# Mutating a nanobody against nitrogen regulatory protein P-II

The target was the bacterial nitrogen regulatory protein P-II.

Target sequence: MIKIEAIVRTSRFEAVKDALTQIGIQGITVSEVKGCGKQKGAVEHYRGSEYEIILHPKVKIEIVTVKDNMDKIIAAIEYGARTGEIGDGKIFVSEIIEAVQVRTGQRGVGVL

Starting nanobody, numbered sequentially along the chain: QVQLVESGGGSVQAGGSLRLSCAASGSISSFTLMGWFRQAPGKEREGVAALLISDGIAYYADSVKGRFTVSLDNAKNTVYLQMNSLKPEDTALYYCAALRIHRDSRGRLESRWYWGQGTQVTVSA

The two are predicted to dock like this:
Amino acid sequence: MIKIEAIVRTSRFEAVKDALTQIGIQGITVSEVKGCGKQKGAVEHYRGSEYEIILHPKVKIEIVTVKDNMDKIIAAIEYGARTGEIGDGKIFVSEIIEAVQVRTGQRGVGVL
Amino acid sequence: QVQLVESGGGSVQAGGSLRLSCAASGSISSFTLMGWFRQAPGKEREGVAALLISDGIAYYADSVKGRFTVSLDNAKNTVYLQMNSLKPEDTALYYCAALRIHRDSRGRLESRWYWGQGTQVTVSA
């Protein structure tokens, strides 16, 4: 089992969601977050102030799935999210040791 | 180096059709995804249509669903975009793109994008 976490532009979320739907991925968790990339030191003025680090609104998408889905999910996210500009986001993949369904106590890949 | 060469762009009246082609210099079986992006003046580059190479699943932007069809000729290492019922809003520079996802010698995943030079599509009212 793996977890895929994607942090993407808010403006690209709908394109990513549509791409994931088209490959049959339906179980996603979405949260609104703030983040910054490797370029620190602020290039945008905000209310007359310059900040060393500026956080921008982003959308985080979380998917727990089988390993066989990894490449097609990454491809769908990159396709939907890519503008070619700095700030397009990042995708992280991690191993999930266990999944537990709270209602039943059932465990493993079957509860996904 | 992988090279992608687009052709088939041009000018057409609204309601018309065009077919774009993109020939790859090597085998396309090593790509994860191959397809088309577009960029209109003053807008972000966006995905238009693409194929997941391993299983042939196609992705389409909502704005082109039902009008555009992406397809593949493995023997020619060529991906096509059939564009029907063209609208002025489809005017853009269209780029062929390919994504390769692979593990390097250290087992790390790497995503690499390859791009064509772009072909202009202009749709007049």
């Amino acid at each position: 089992m793996i977890k895929i976490e994607a942090i993407v532009r808010t403006s690209r979320f709908e394109a990513v969601k549509d791409a994931l739907t088209q490959i049959g991925i339906q179980g996603i968790t979405v949260s609104e977050v703030k983040g910054c990339g490797k370029q620190k030191g602020a290039v945008e003025h905000y209310r007359g102030s310059e900040y060393e680090i500026i956080l921008h609104p982003k959308v985080k998408i979380e998917i727990v799935t089988v390993k066989d889905n990894m490449d097609k999910i990454i491809a769908a996210i990159e396709y939907g999210a890519r503008t070619g500009e700095i700030g397009d986001g990042k995708i992280f993949v991690s191993e999930i040791i266990e999944a537990v369904q709270v209602r039943t106590g059932q465990r493993g890949v079957g509860v996904l | 180096q992988v090279q992608l060469v687009e052709s088939g762009g041009g000018s057409v009246q609204a309601g018309g059709s065009l077919r774009l082609s993109c020939a790859a210099s090597g085998s396309i079986s090593s790509f994860t995804l191959m397809g088309w992006f577009r960029q209109a003046p003053g807008k972000e580059r966006e995905g238009v249509a693409a194929l997941l190479i391993s299983d042939g699943i196609a992705y389409y932007a909502d704005s082109v669903k039902g009008r555009f069809t992406v397809s593949l000729d493995n023997a020619k290492n060529t991906v096509y975009l059939q564009m029907n019922s063209l609208k002025p809003e489809d005017t853009a520079l269209y780029y062929c793109a390919a994504l390769r996802i692979h593990r390097d010698s250290r087992g790390r995943l790497e995503s690499r994008w390859y791009w064509g030079q772009g072909t202009q599509v202009t749709v007049s009212a």

Every structure and binding outcome described here was computed, and none was measured.

## Candidate 1: L33->S + L52->R

In the starting nanobody, L33 in CDR1 lay against the target's A75 and Y79, and L52 in CDR2 against the target's K72. Replacing them with serine and arginine was expected to reduce affinity greatly, so the starting design remained the incumbent.

The candidate could not be placed reliably on the target, leaving no new contacts to examine. Serine may have given up hydrophobic packing, and arginine may have been repelled by the target's K72, but the two effects could not be separated.

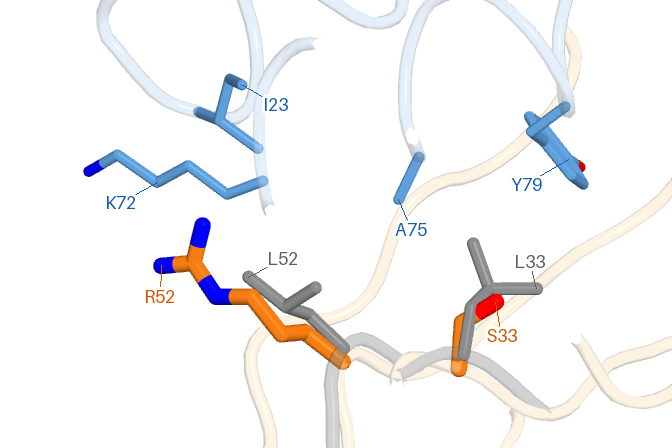
L33->S + L52->R, overlaid on the earlier design's pose, with old side chains in gray, new ones in orange, and target residues I23, K72, A75 and Y79 in blue. In every panel, a dashed line is a polar contact in that particular model; a bond that most other predictions lack is treated as absent in the text.

## Candidate 2: Y59->F

The binder's Y59, in CDR2, touched the target's I23, A76 and Y79. With phenylalanine there, computed binding went up sharply, and this candidate became the incumbent.

F59 kept those contacts and added the target's Q22. The two side chains differ only by a hydroxyl group, which suggested that this largely nonpolar patch accommodated the hydroxyl poorly. Burying a polar group is costly unless a hydrogen bond replaces those it made with water.

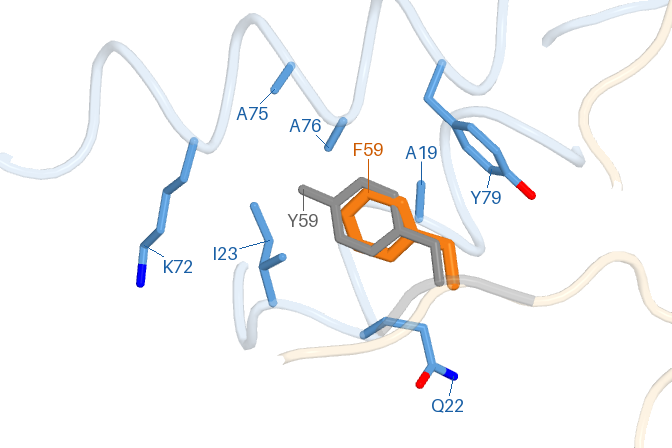
Y59->F among target residues including Q22, I23, A76 and Y79.

## Candidate 3: F59->L

Leucine next replaced the binder's F59, whose ring met the target's Q22, I23, A76 and Y79. The candidate was predicted to bind better, and L59 was carried forward.

L59 touched the target's Q22 and Y79, while elsewhere the binder's K65 formed a salt bridge with the target's D18. A smaller, nonaromatic side chain may have let the surfaces settle together more comfortably, even though it reached less of the target itself.

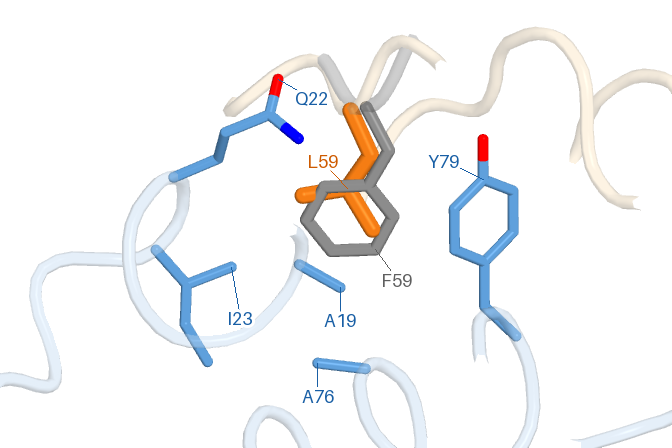
F59->L beside target residues A19, Q22, I23, A76 and Y79.

## Candidate 4: L59->S + R103->Y

The binder's L59 rested against the target's Q22 and Y79, and R103 in CDR3 made a salt bridge with the target's D71. Mutating them to serine and tyrosine gave what was expected to be a much weaker binder, and neither mutation was kept.

S59 contacted the target's A19 and Y79. Y103 lay against the target's M70 and D71, hydrogen bonding to the latter. The binder's I57 gained contact with the target's Q22, but its Y60 lost a backbone hydrogen bond to that residue, and its K65 lost the bridge to the target's D18. Losing leucine's hydrophobic bulk, arginine's charge or both could have been responsible.

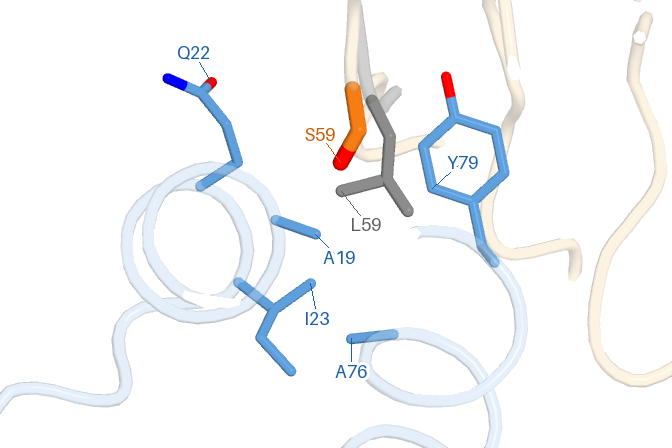
L59->S with target residues A19, Q22, I23, A76 and Y79.

## Candidate 5: L109->F

L109, in the binder's CDR3, only grazed the target's D71 and I74. Phenylalanine left computed binding essentially unchanged, and the incumbent stayed.

The larger ring did settle against the target's I74 and V93. This position probably lay at the rim of the interface, where added contact need not bring a net benefit.

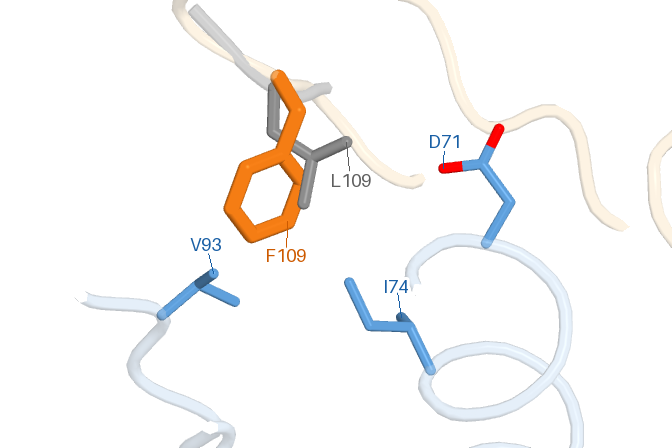
L109->F near target residues D71, I74 and V93.

## Candidate 6: L33->A

This mutation shortened the binder's L33, which contacted the target's A75 and Y79, to alanine. Computed binding went down, so leucine was retained.

A33 made no consistent contact with the target, and a new backbone hydrogen bond from the binder's A61 to the target's Y79 apparently did not compensate. A methyl group was probably too short to reach the helix that leucine had covered.

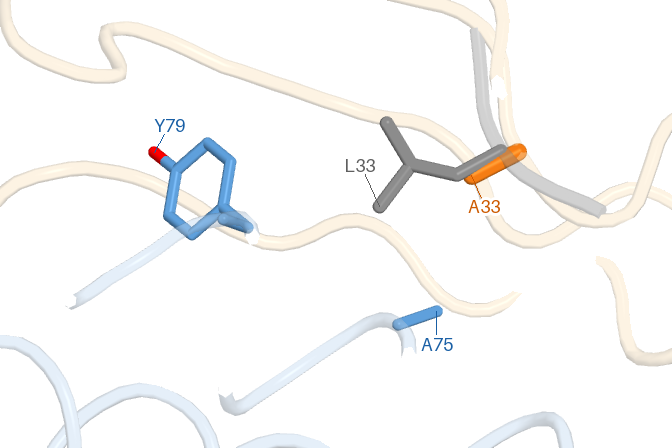
L33->A facing target residues A75 and Y79.

## Candidate 7: L59->G

Glycine removed the side chain of the binder's L59, which had touched the target's Q22 and Y79. This candidate was predicted to bind far worse and was set aside.

G59 scarcely reached either residue, and the salt bridge between the binder's K65 and the target's D18 disappeared. The likely cost was an unfilled space over a nonpolar surface, perhaps compounded by glycine's backbone flexibility.

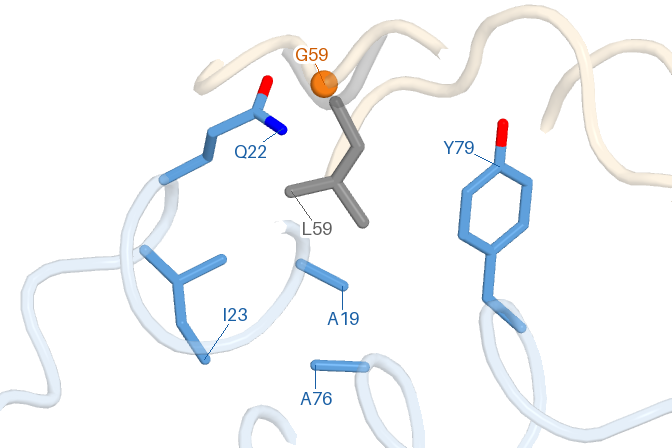
L59->G opposite target residues A19, Q22, I23, A76 and Y79.

## Candidate 8: L59->I

The binder's L59, still against the target's Q22 and Y79, was exchanged for its isomer isoleucine. Predicted affinity held about level, and the incumbent kept leucine.

I59 touched the target's A19, I23 and Y79. The site seemed to care more about size and hydrophobic character than about where the side chain branched.

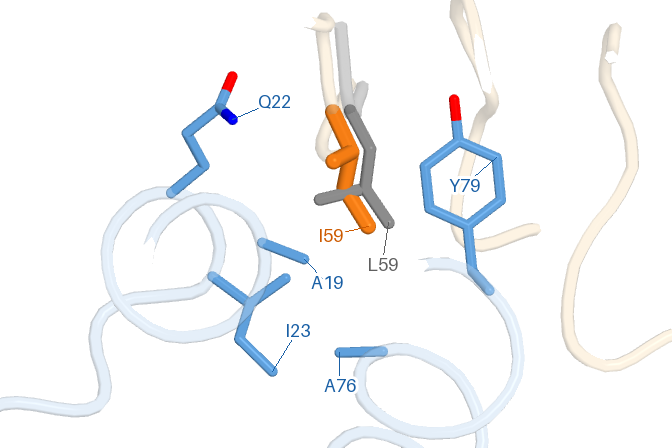
L59->I alongside target residues A19, Q22, I23, A76 and Y79.

## Candidate 9: L52->I + S111->L

In the incumbent, L52 contacted the target's I23 and K72, and S111 in CDR3 hydrogen bonded to the target's E78. Together, isoleucine and leucine at these respective positions were expected to enhance affinity, and both entered the new incumbent.

I52 stayed against the target's K72, while L111 traded the hydrogen bond for packing against the target's E78. The binder's D55 gained a salt bridge to the target's K72, and its A61 a backbone hydrogen bond to the target's Y79. Meanwhile, the binder's K65 and I101 lost their links to the target's D18 and A75, respectively.

Leucine may have covered the nonpolar stem of the glutamate, or isoleucine may have helped CDR2 form the new salt bridge. Neither mutation was tested alone, so the credit belonged to the pair.

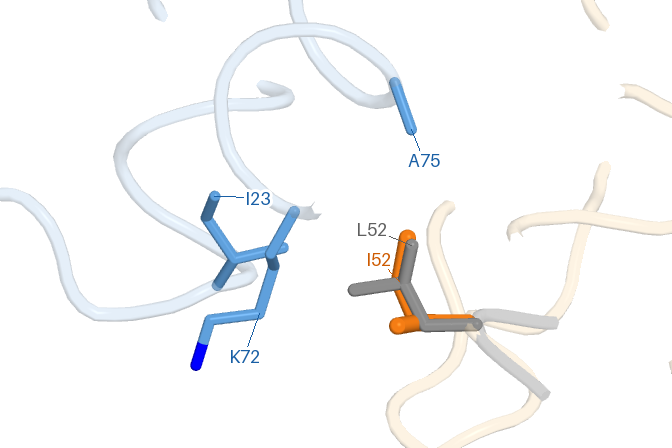
L52->I next to target residues I23, K72 and A75.

## Candidate 10: D55->E

D55, in the binder's CDR2, formed a salt bridge with the target's K72. Lengthening it to glutamate made little difference to computed binding, and aspartate stayed.

E55 preserved the bridge and also leaned against that lysine, while the binder's I52 lost contact with it. With the charge conserved, one packing contact may simply have replaced another.

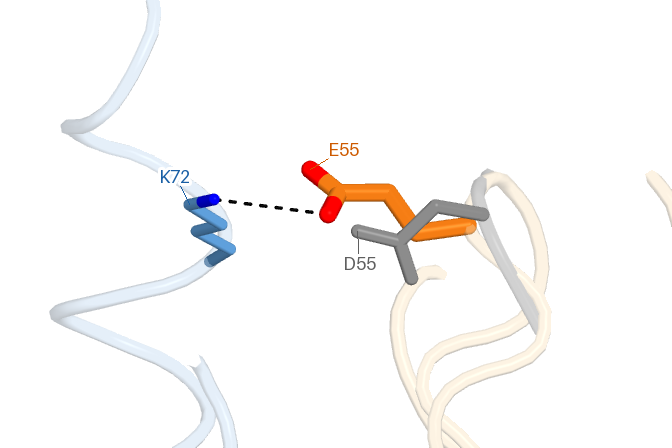
D55->E with the target's K72.

## Candidate 11: I52->Q + W113->Q

The binder's I52 touched the target's K72, while W113 in CDR3 lay across the target's E78 and R82 and hydrogen bonded to that glutamate. When both became glutamine, computed binding went down steeply, and the incumbent stood.

No dependable model of the complex emerged. Glutamine can form hydrogen bonds, but it lacks tryptophan's broad face and isoleucine's hydrophobicity. Either loss might have explained the result.

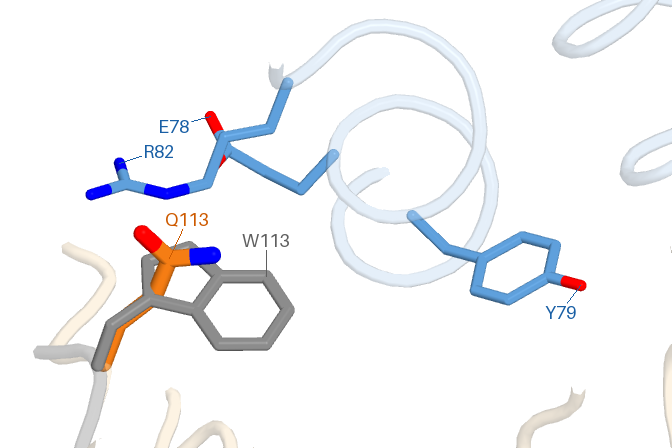
W113->Q, overlaid on the earlier design's pose, with target residues E78, Y79 and R82.

## Candidate 12: I53->V

The binder's I53, in CDR2, had no lasting contact with the target. The valine candidate was predicted to bind about equally well and was not adopted.

V53 had no lasting contact either, so the missing methyl group probably mattered little to the interface.

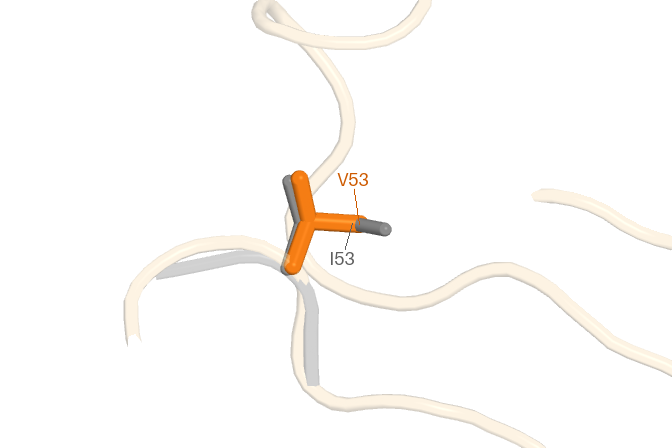
I53->V, with no target residue near enough to draw.

## Candidate 13: L59->Y

By now the binder's L59 touched the target's A19, Q22 and Y79. Restoring the original tyrosine was expected to reduce affinity substantially, so leucine remained.

Y59 kept those contacts and added the target's I23. The binder's A61 lost its backbone hydrogen bond to the target's Y79, while the binder's A49 gained one. The bulky ring and its hydroxyl may have shifted the nearby backbone, in keeping with the earlier predicted gains from removing first the hydroxyl and then the ring.

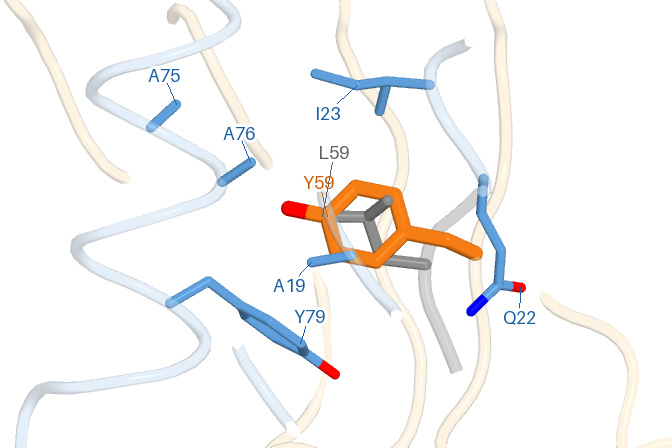
L59->Y among target residues including A19, Q22, I23 and Y79.

## Candidate 14: A58->T

A58, in the binder's CDR2, just brushed the target's Q22. With threonine, the nanobody was expected to be neither a stronger nor a weaker binder, and alanine was kept.

T58 made the same glancing contact, suggesting that its extra atoms found little to engage.

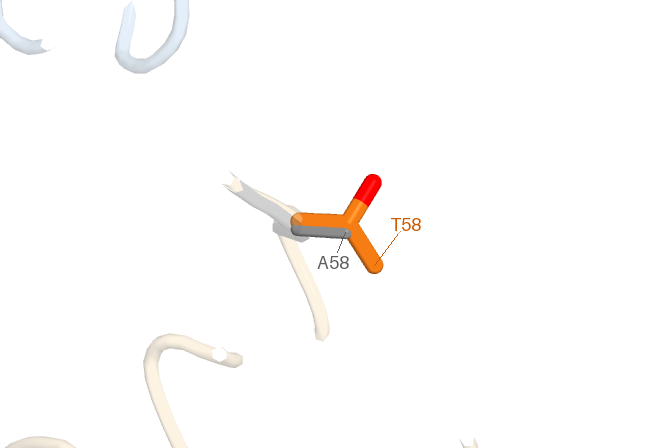
A58->T, with no target residue within drawing distance.

## Candidate 15: L59->M

Methionine took the place of the binder's L59, which sat against the target's A19, Q22 and Y79. Computed binding stayed about the same, and the incumbent was unchanged.

M59 retained those neighbors and also reached the target's I23 and A76. Like isoleucine, it seemed to meet a need for moderate nonpolar bulk, with no evident advantage from its longer reach.

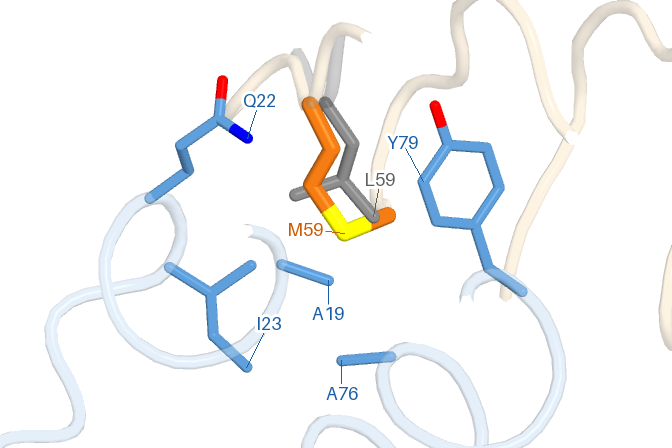
L59->M amid target residues A19, Q22, I23, A76 and Y79.

## Candidate 16: I101->K

The binder's I101, in CDR3, lay against the target's D71 and I74. With lysine there, the nanobody was predicted to bind much worse, and the mutation was dropped.

K101 touched the target's D71 and formed a salt bridge with it, but the binder's R103 lost its own bridge to that residue. The binder's L111 shifted from the target's E78 to I74, and the binder's L33 lost contact with the target's Y79. The lysine probably competed for an already paired charge while unsettling the surrounding packing.

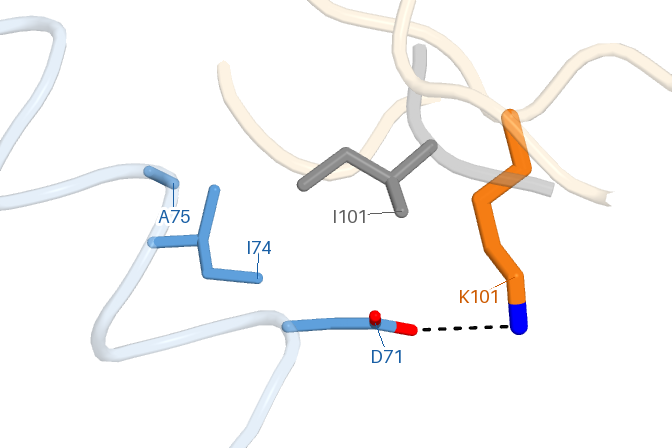
I101->K near target residues D71, I74 and A75.

## The resulting design: L52->I + Y59->L + S111->L

Candidate 9 was the best design overall. It was predicted to bind far better than the starting nanobody, and its interface was modelled with confidence.

Final sequence: QVQLVESGGGSVQAGGSLRLSCAASGSISSFTLMGWFRQAPGKEREGVAALIISDGIALYADSVKGRFTVSLDNAKNTVYLQMNSLKPEDTALYYCAALRIHRDSRGRLELRWYWGQGTQVTVSA

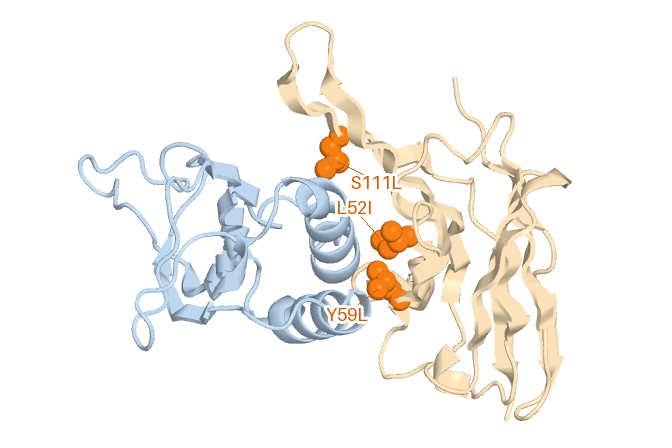
The whole final complex, with the target in pale blue, the binder in pale orange, and side chains that differ from the start as orange spheres.

## What this target wants from a binder

The predictions favored nonpolar cover around the target's Y79, supplied by the binder's L33, F37, A50 and L59. Backbone hydrogen bonds also linked the binder's V48 and A61 to that tyrosine, and its Y60 to the target's Q22. Binder position 59 showed the clearest preference, for a medium-sized hydrophobic side chain: leucine, isoleucine and methionine fared similarly, phenylalanine less well, and tyrosine and glycine far worse. At binder position 33, leucine was favored over alanine.

Around the target's charged residues, the favored design combined packing with complementary charge. The binder's I52 and D55 met the target's K72, and the binder's I101 and R103 met the target's D71, each pair offering one hydrophobic side chain and one salt bridge. The binder's L111 and W113 covered the target's E78, with the tryptophan also reaching the target's R82. Evidence for binder positions 52, 103, 111 and 113 came only from paired mutations, so their individual needs remained less certain.

The predictions argued against stripping away hydrophobic side chains at the interface, making them polar, or placing lysine at binder position 101. The substitutions tried at binder positions 53, 55, 58 and 109 had little effect, and extra contacts alone were a poor guide to computed affinity.